The target is an SseB family protein from Actinomycetes.

Target sequence: MENDHVEPVEEGIYHVVRDPEFTALFMLGADDRAETVEDVDAELRLPDGSRWSASFMTLGAIERVMNRWRETGEYGGGAFFQCSDLVIVPKGGVAAMVDAFRAIVVEGPHGTLGNLE

Starting minibinder sequence: SDELILRQALRQIARKKRQFEERKFVLALDRFFKLLQQVKDVAERNGIDSSELEELEEDVEENRKEYAKNADIIFDELREMAEEVLEELRRQ

In silico complex, binder last:
Amino acid sequence: MENDHVEPVEEGIYHVVRDPEFTALFMLGADDRAETVEDVDAELRLPDGSRWSASFMTLGAIERVMNRWRETGEYGGGAFFQCSDLVIVPKGGVAAMVDAFRAIVVEGPHGTLGNLE
Amino acid sequence: SDELILRQALRQIARKKRQFEERKFVLALDRFFKLLQQVKDVAERNGIDSSELEELEEDVEENRKEYAKNADIIFDELREMAEEVLEELRRQ
């Protein structure tokens, strides 16, 4: 077995979804809810032991971040948004993000997600 | 458990610092605040002094532009504070 980290994460910082084809870990903040989160980092773990990084955002979350950058001066004041490993989803909630991961697995994560190994 | 939360937070703090260092990660501050809140909540739940975490939070919020360029610094500070909270938690 090449996979050496299966964490029992029900009460940790991860929300874990186990699919027959992959395991997904969502790094929820204390105020995030799995049902509604619109901006969350996640890890896709495949059966071959590889691990892949995604930053999930809704269009609304992107707009809110860019608006904040305009006020703070962060990242060019919101003149553009570019983020590695970005996956834009049509609605909030981990369920939509798992659907996106399922689609990504069919096509392969290379070129879409960040390799964490 | 609260110890598991801190250990996972510490691993993510290290990962986000590396992500910031290796390539541009425009969400570094957003992820920092999520991790800080997790550490702060554990400290408060267990009666551990969280004043340094609150001071860090305020400083980063007031100086977002500067820390966006230097996020590695604040991930180092958060790691140290999270380690202190973990050590105190283990003494209880």

All structures and binding effects described here are computed rather than measured.

Design 1 applies I5V+R31Q+K65L to the starting binder, and predicted binding is greatly reduced. Before the swaps, binder R31 forms salt bridges with target D39 and D41, while I5 rests on target G12 and I13, and K65 on target G73. Glutamine lacks the charge that suits the acidic pair, a plausible cause, but the variant cannot be placed reliably on the target. The starting binder remains the running best.

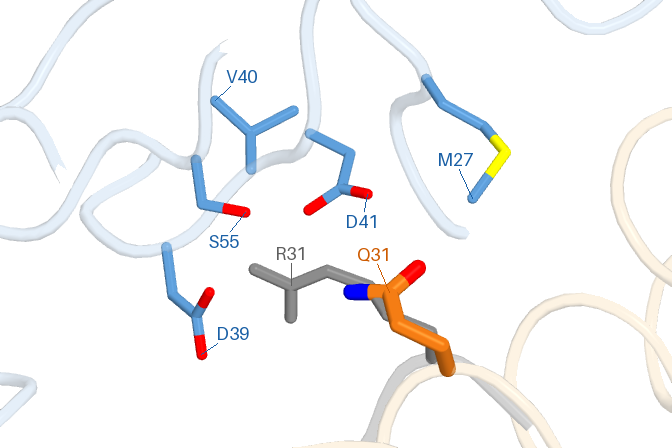
R31Q is shown near target M27, D39, V40 and D41, with the old side chain gray, the new one orange and target residues blue. In every panel, a dashed line is a polar contact in that particular model; the description keeps to bonds found in a majority of the models.

Design 2 introduces Q12E+A68S and is predicted to bind more tightly. Binder E12 keeps the glutamine's packing against target I13, Y14 and M27 and its hydrogen bond to Y14, although its charge lies near target E43. In helix 4, S68 touches target E74 as well as Y75, and binder R11 gains a hydrogen bond to target Y14. These additions may outweigh the repulsion. Both swaps enter the running best.

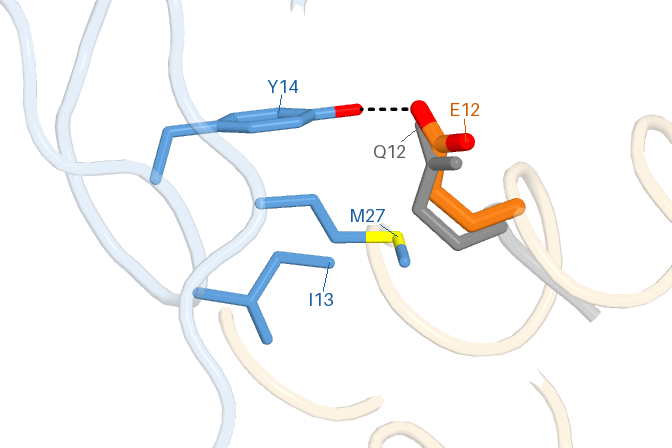
Q12E is shown beside target I13, Y14 and M27.

With F25L+R31K, design 3 has lower predicted affinity. Lysine preserves the salt bridges to target D39 and D41 but loses the arginine's packing against target M27, D39 and V40. In the binder's loop, L25 gives up contact with target C83 and a backbone hydrogen bond to target Y75. Charge alone may not suffice at position 31, though the loop swap could equally be responsible.

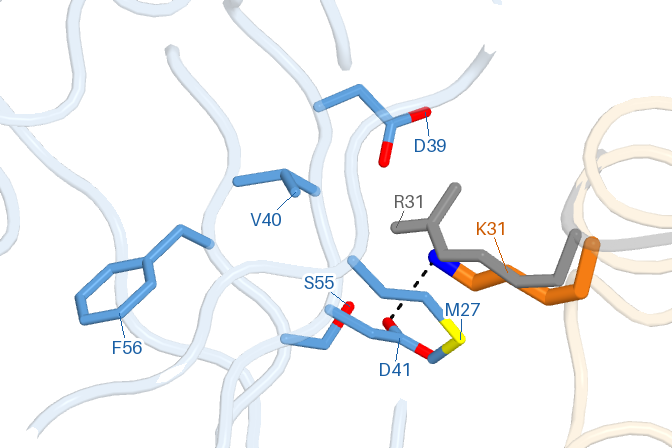
R31K is shown with target M27, D39, V40 and D41.

Design 4, L4K+R64Q+S68I, underperforms design 2 in silico by a wide margin. In the running best, L4 lies against target G12, R64 pairs with target E74, and S68 sits against target E74 and Y75. The variant has no dependable binding geometry, so its contacts cannot tell us which swap is costly.

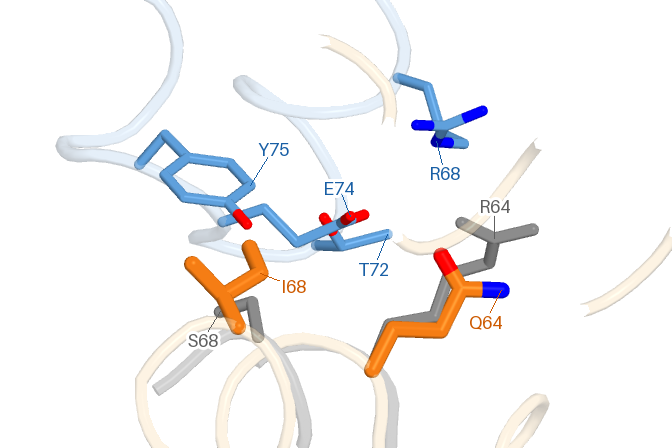
S68I and R64Q are overlaid on the earlier design's pose, near target R68, T72, E74 and Y75.

Design 5 carries R23H+F25R, and predicted binding is essentially unchanged. H23 loses the salt bridge to target D85 and only grazes target S84. R25 leaves target C83 but keeps the backbone hydrogen bond to target Y75, an interaction that needs no particular side chain. These loop positions seem tolerant, although new packing elsewhere, such as binder K16 against target M27, may compensate. Design 2 stays the running best.

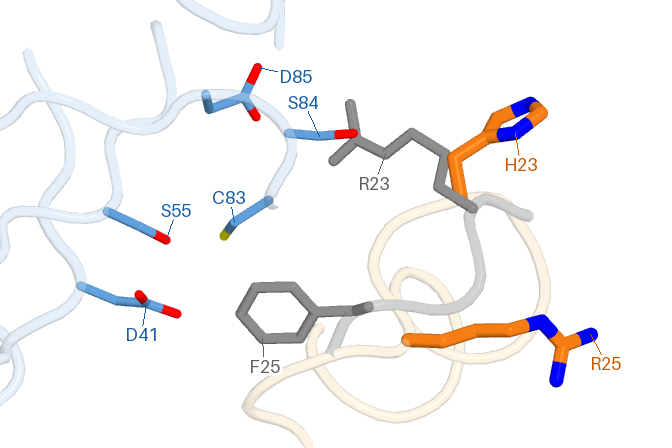
F25R and R23H are shown with target D41, S55, C83, S84 and D85.

In design 6, R31N+K34S is predicted to destabilize the complex. N31 offers a hydrogen bond to target D41 in place of the arginine's salt bridges. S34 loses the lysine's salt bridge to target D32 and its hydrogen bond to the backbone of target D39. Short, neutral side chains on helix 2 appear to serve this acidic patch poorly.

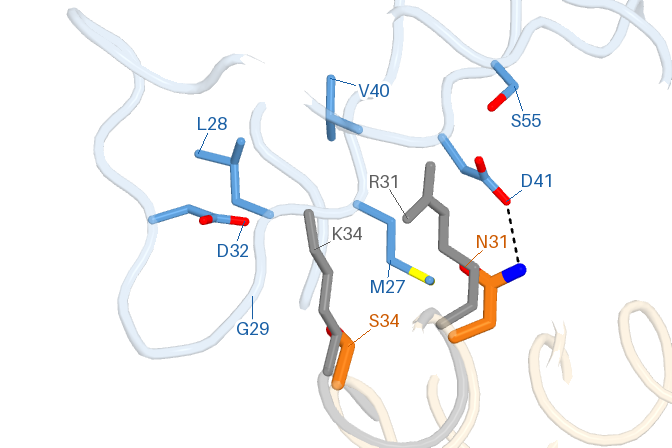
R31N and K34S are shown near target M27, G29, D32 and D41.

Design 7 combines R31N+K34N+Q38V and is predicted to bind more weakly. The salt bridges from binder positions 31 and 34 disappear again. Valine also has no polar side chain to replace the hydrogen bond from Q38 to the backbone of target L28. The result is consistent with a need for reach and polarity along this helix face.

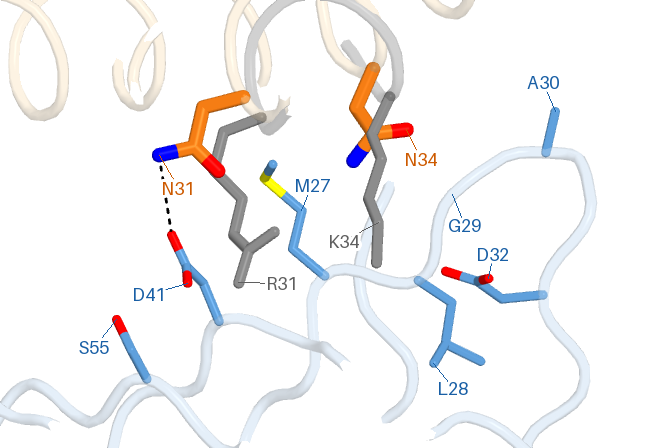
R31N and K34N are shown near target G29, A30, D32 and D41.

For design 8, R15N+L29E+D30E, predicted affinity is far lower. In the running best, R15 pairs with target E43, D30 pairs with target R68, and L29 skims target E74. Removing a positive charge and adding a negative one may be unfavorable near so many target acids, but the modelled placement is too uncertain to check this.

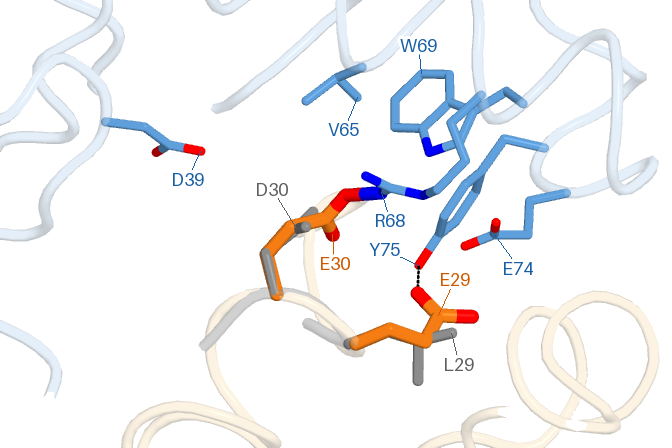
D30E and L29E are shown with target D39, R68, W69 and E74.

Design 9 adds Q38H+D41Y to design 2, and predicted binding is improved. H38 retains the hydrogen bond to the backbone of target L28, adds one to that of A30, and nestles against target G29 and A30. Binder D41 scarcely reached the target, whereas Y41 lies against target A30 and D31 and hydrogen-bonds to D31. Polar rings seem to suit this loop, and removing an acid near it may also help. This becomes the running best.

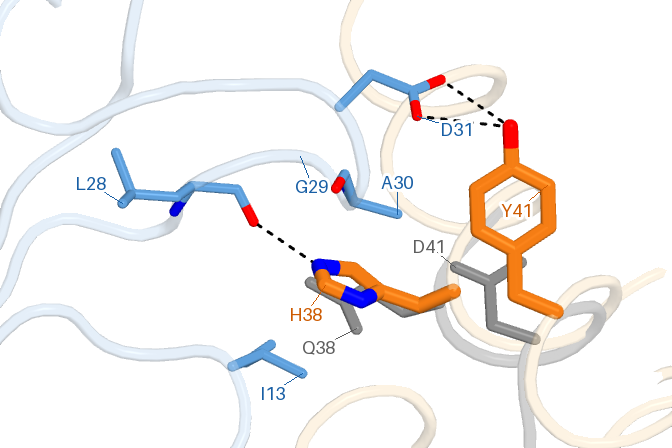
Q38H and D41Y are shown against target I13, L28, G29, A30 and D31.

Design 10, F25Y+R64P, leaves predicted binding about the same. Y25 adds hydrogen bonds to target D41 and S55. P64 still touches target T72 and E74, but loses both the salt bridge to E74 and the unfavorable closeness to target R68. Gains and losses may cancel, and new hydrogen bonds often yield little because they replace bonds to water. Design 9 remains the running best.

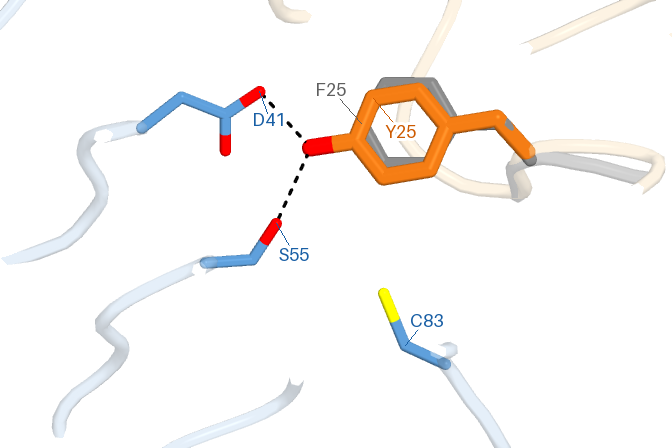
F25Y is shown beside target D41, S55 and C83.

Design 11 makes the swaps E12I+D30Q+R31Y and underperforms in silico. I12 keeps its packing but cannot hydrogen-bond to target Y14, and Q30 loses the salt bridge to target R68. Y31 contacts target M27 and V40 and hydrogen-bonds to target S55 and the D41 backbone, yet forms no salt bridges. These contacts apparently do not repay the lost polar interactions.

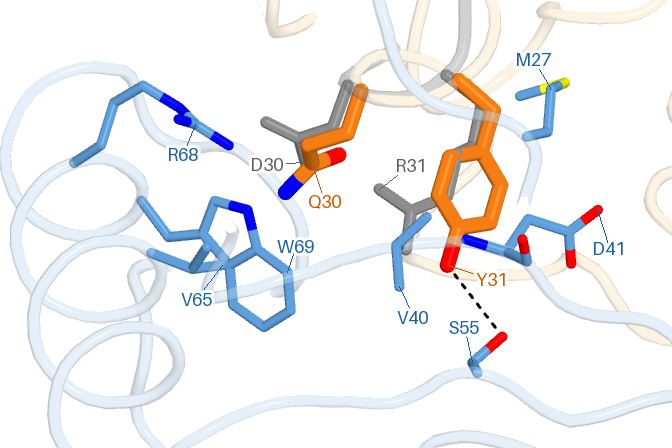
R31Y and D30Q are shown with target M27, V40, D41, S55 and R68.

In design 12, Q8Y+R23L is predicted to destabilize the complex severely. Binder Q8 hydrogen-bonds to the backbone of target E10 and I13, whereas tyrosine packs nearby without making those bonds. L23 loses the salt bridge to target D85. Because design 5 lost that bridge with no net penalty, suspicion falls mainly on Q8Y, although this swap is never tested alone.

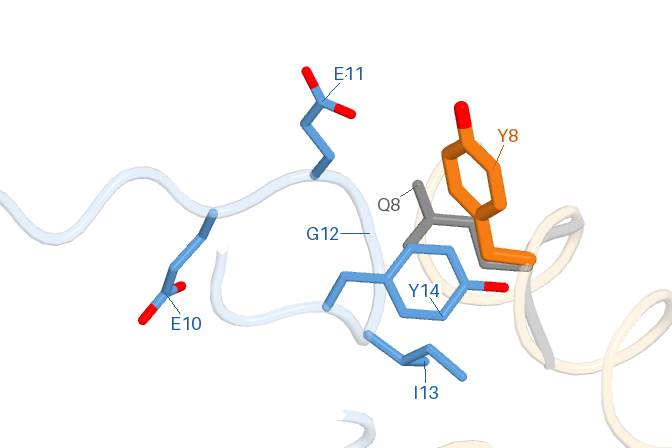
Q8Y is shown along target E10, E11, G12, I13 and Y14.

Design 13 brings in Q19F+R64P+S68H, and predicted affinity is higher. F19 reaches target L116, making a hydrophobic contact where glutamine hardly engaged the target. H68 keeps the packing against target E74 and Y75 and adds a hydrogen bond to the Y75 backbone. P64 makes the same trade as in design 10, which showed no net gain, so F19 and H68 are the likelier contributors. All three swaps join the running best.

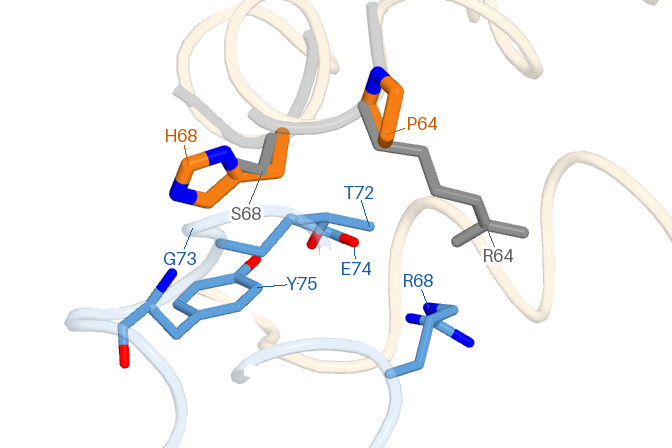
R64P and S68H are shown near target R68, T72, G73, E74 and Y75.

Design 14, with F19L+K65Y, is predicted to bind more weakly. The smaller L19 no longer holds its contact with target L116, while Y65 merely touches target G73, as lysine did. Lost reach at position 19 is one possible cause, and lost positive charge near the acidic target is another.

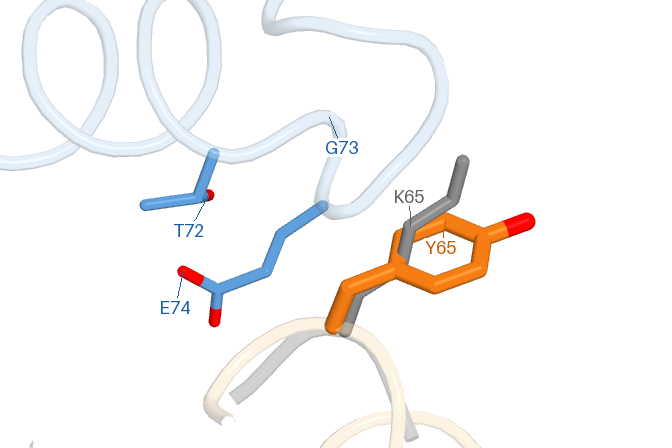
K65Y is shown beside target T72, G73 and E74.

Design 15 tests R31T+H68W, and predicted binding is sharply reduced. T31 hydrogen-bonds to target D41 but loses the arginine's salt bridges and packing. W68 still lies against target E74 and Y75, without the histidine's hydrogen bond. Binder F25 and L27 also lose contact with target C83 and F81, respectively, suggesting that the disturbance spreads to the loop.

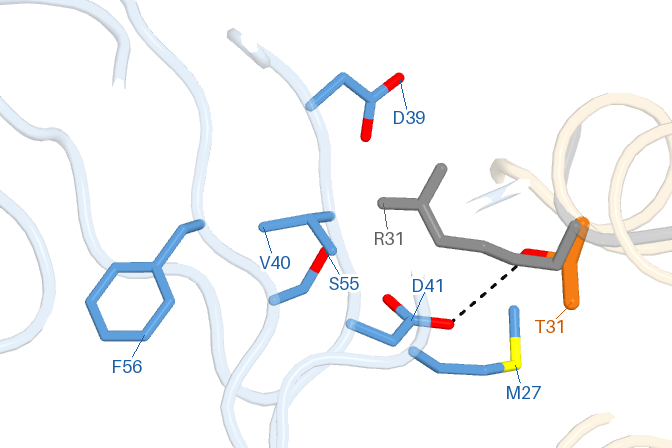
R31T is shown with target M27, D39, V40 and D41.

Design 16 carries H38E+K65E and falls far below the running best in silico. It replaces the histidine that bonds to the backbone of target L28 and A30, and the lysine beside target G73. Both target loops contain acids, so repulsion of the new glutamates is a reasonable inference, though no trustworthy arrangement of the complex emerges to confirm it.

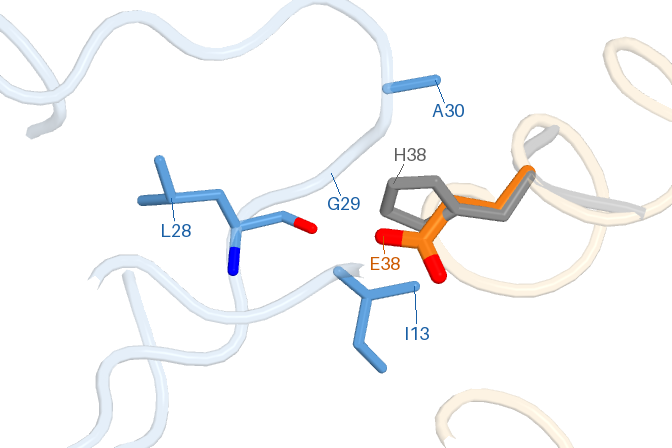
H38E is overlaid on the earlier design's pose, near target I13, L28, G29 and A30.

Design 13 is the best overall and is predicted to bind far more tightly than the starting binder, from which it differs by Q12E+Q19F+Q38H+D41Y+R64P+A68H.

Final sequence: SDELILRQALREIARKKRFFEERKFVLALDRFFKLLQHVKYVAERNGIDSSELEELEEDVEENPKEYHKNADIIFDELREMAEEVLEELRRQ

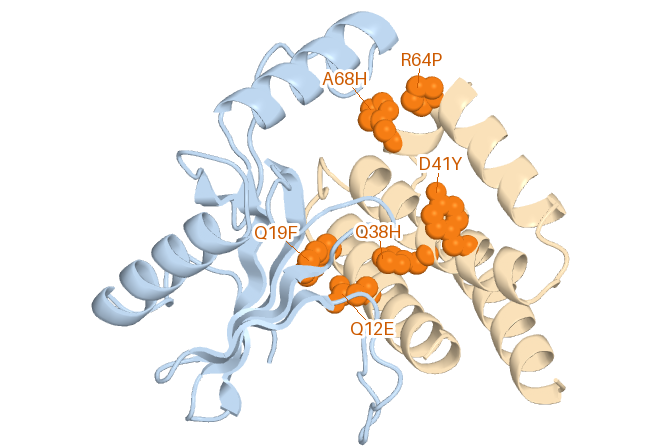
The final complex is shown with the target pale blue, the binder pale orange and the side chains that differ from the start as orange spheres.

The predictions favor a binder that meets this target's acids with long, positive side chains: R31 at target D39 and D41, K34 at target D32, and R15 at target E43. Arginine at 31 has the most support, since every design replacing it fares worse, though always alongside other swaps. Binder D30 supplies the opposite charge for target R68, while V26 and L27, never varied, cover a hydrophobic patch that includes target M57, W69 and F81.

They also favor side chains that both pack and hydrogen-bond: Q8 and E12 at target I13 and Y14, H38 and Y41 along the target loop from L28 to D31, and H68 at target Y75. An aromatic residue at binder position 19 reaches target L116, and positions 23, 25 and 64 accept some substitutions. The changes to avoid are shortening or neutralizing the binder's charged residues at 30, 31 and 34, exchanging its hydrogen bonds to the target backbone for bulk, and adding acids beside the target's acidic loops.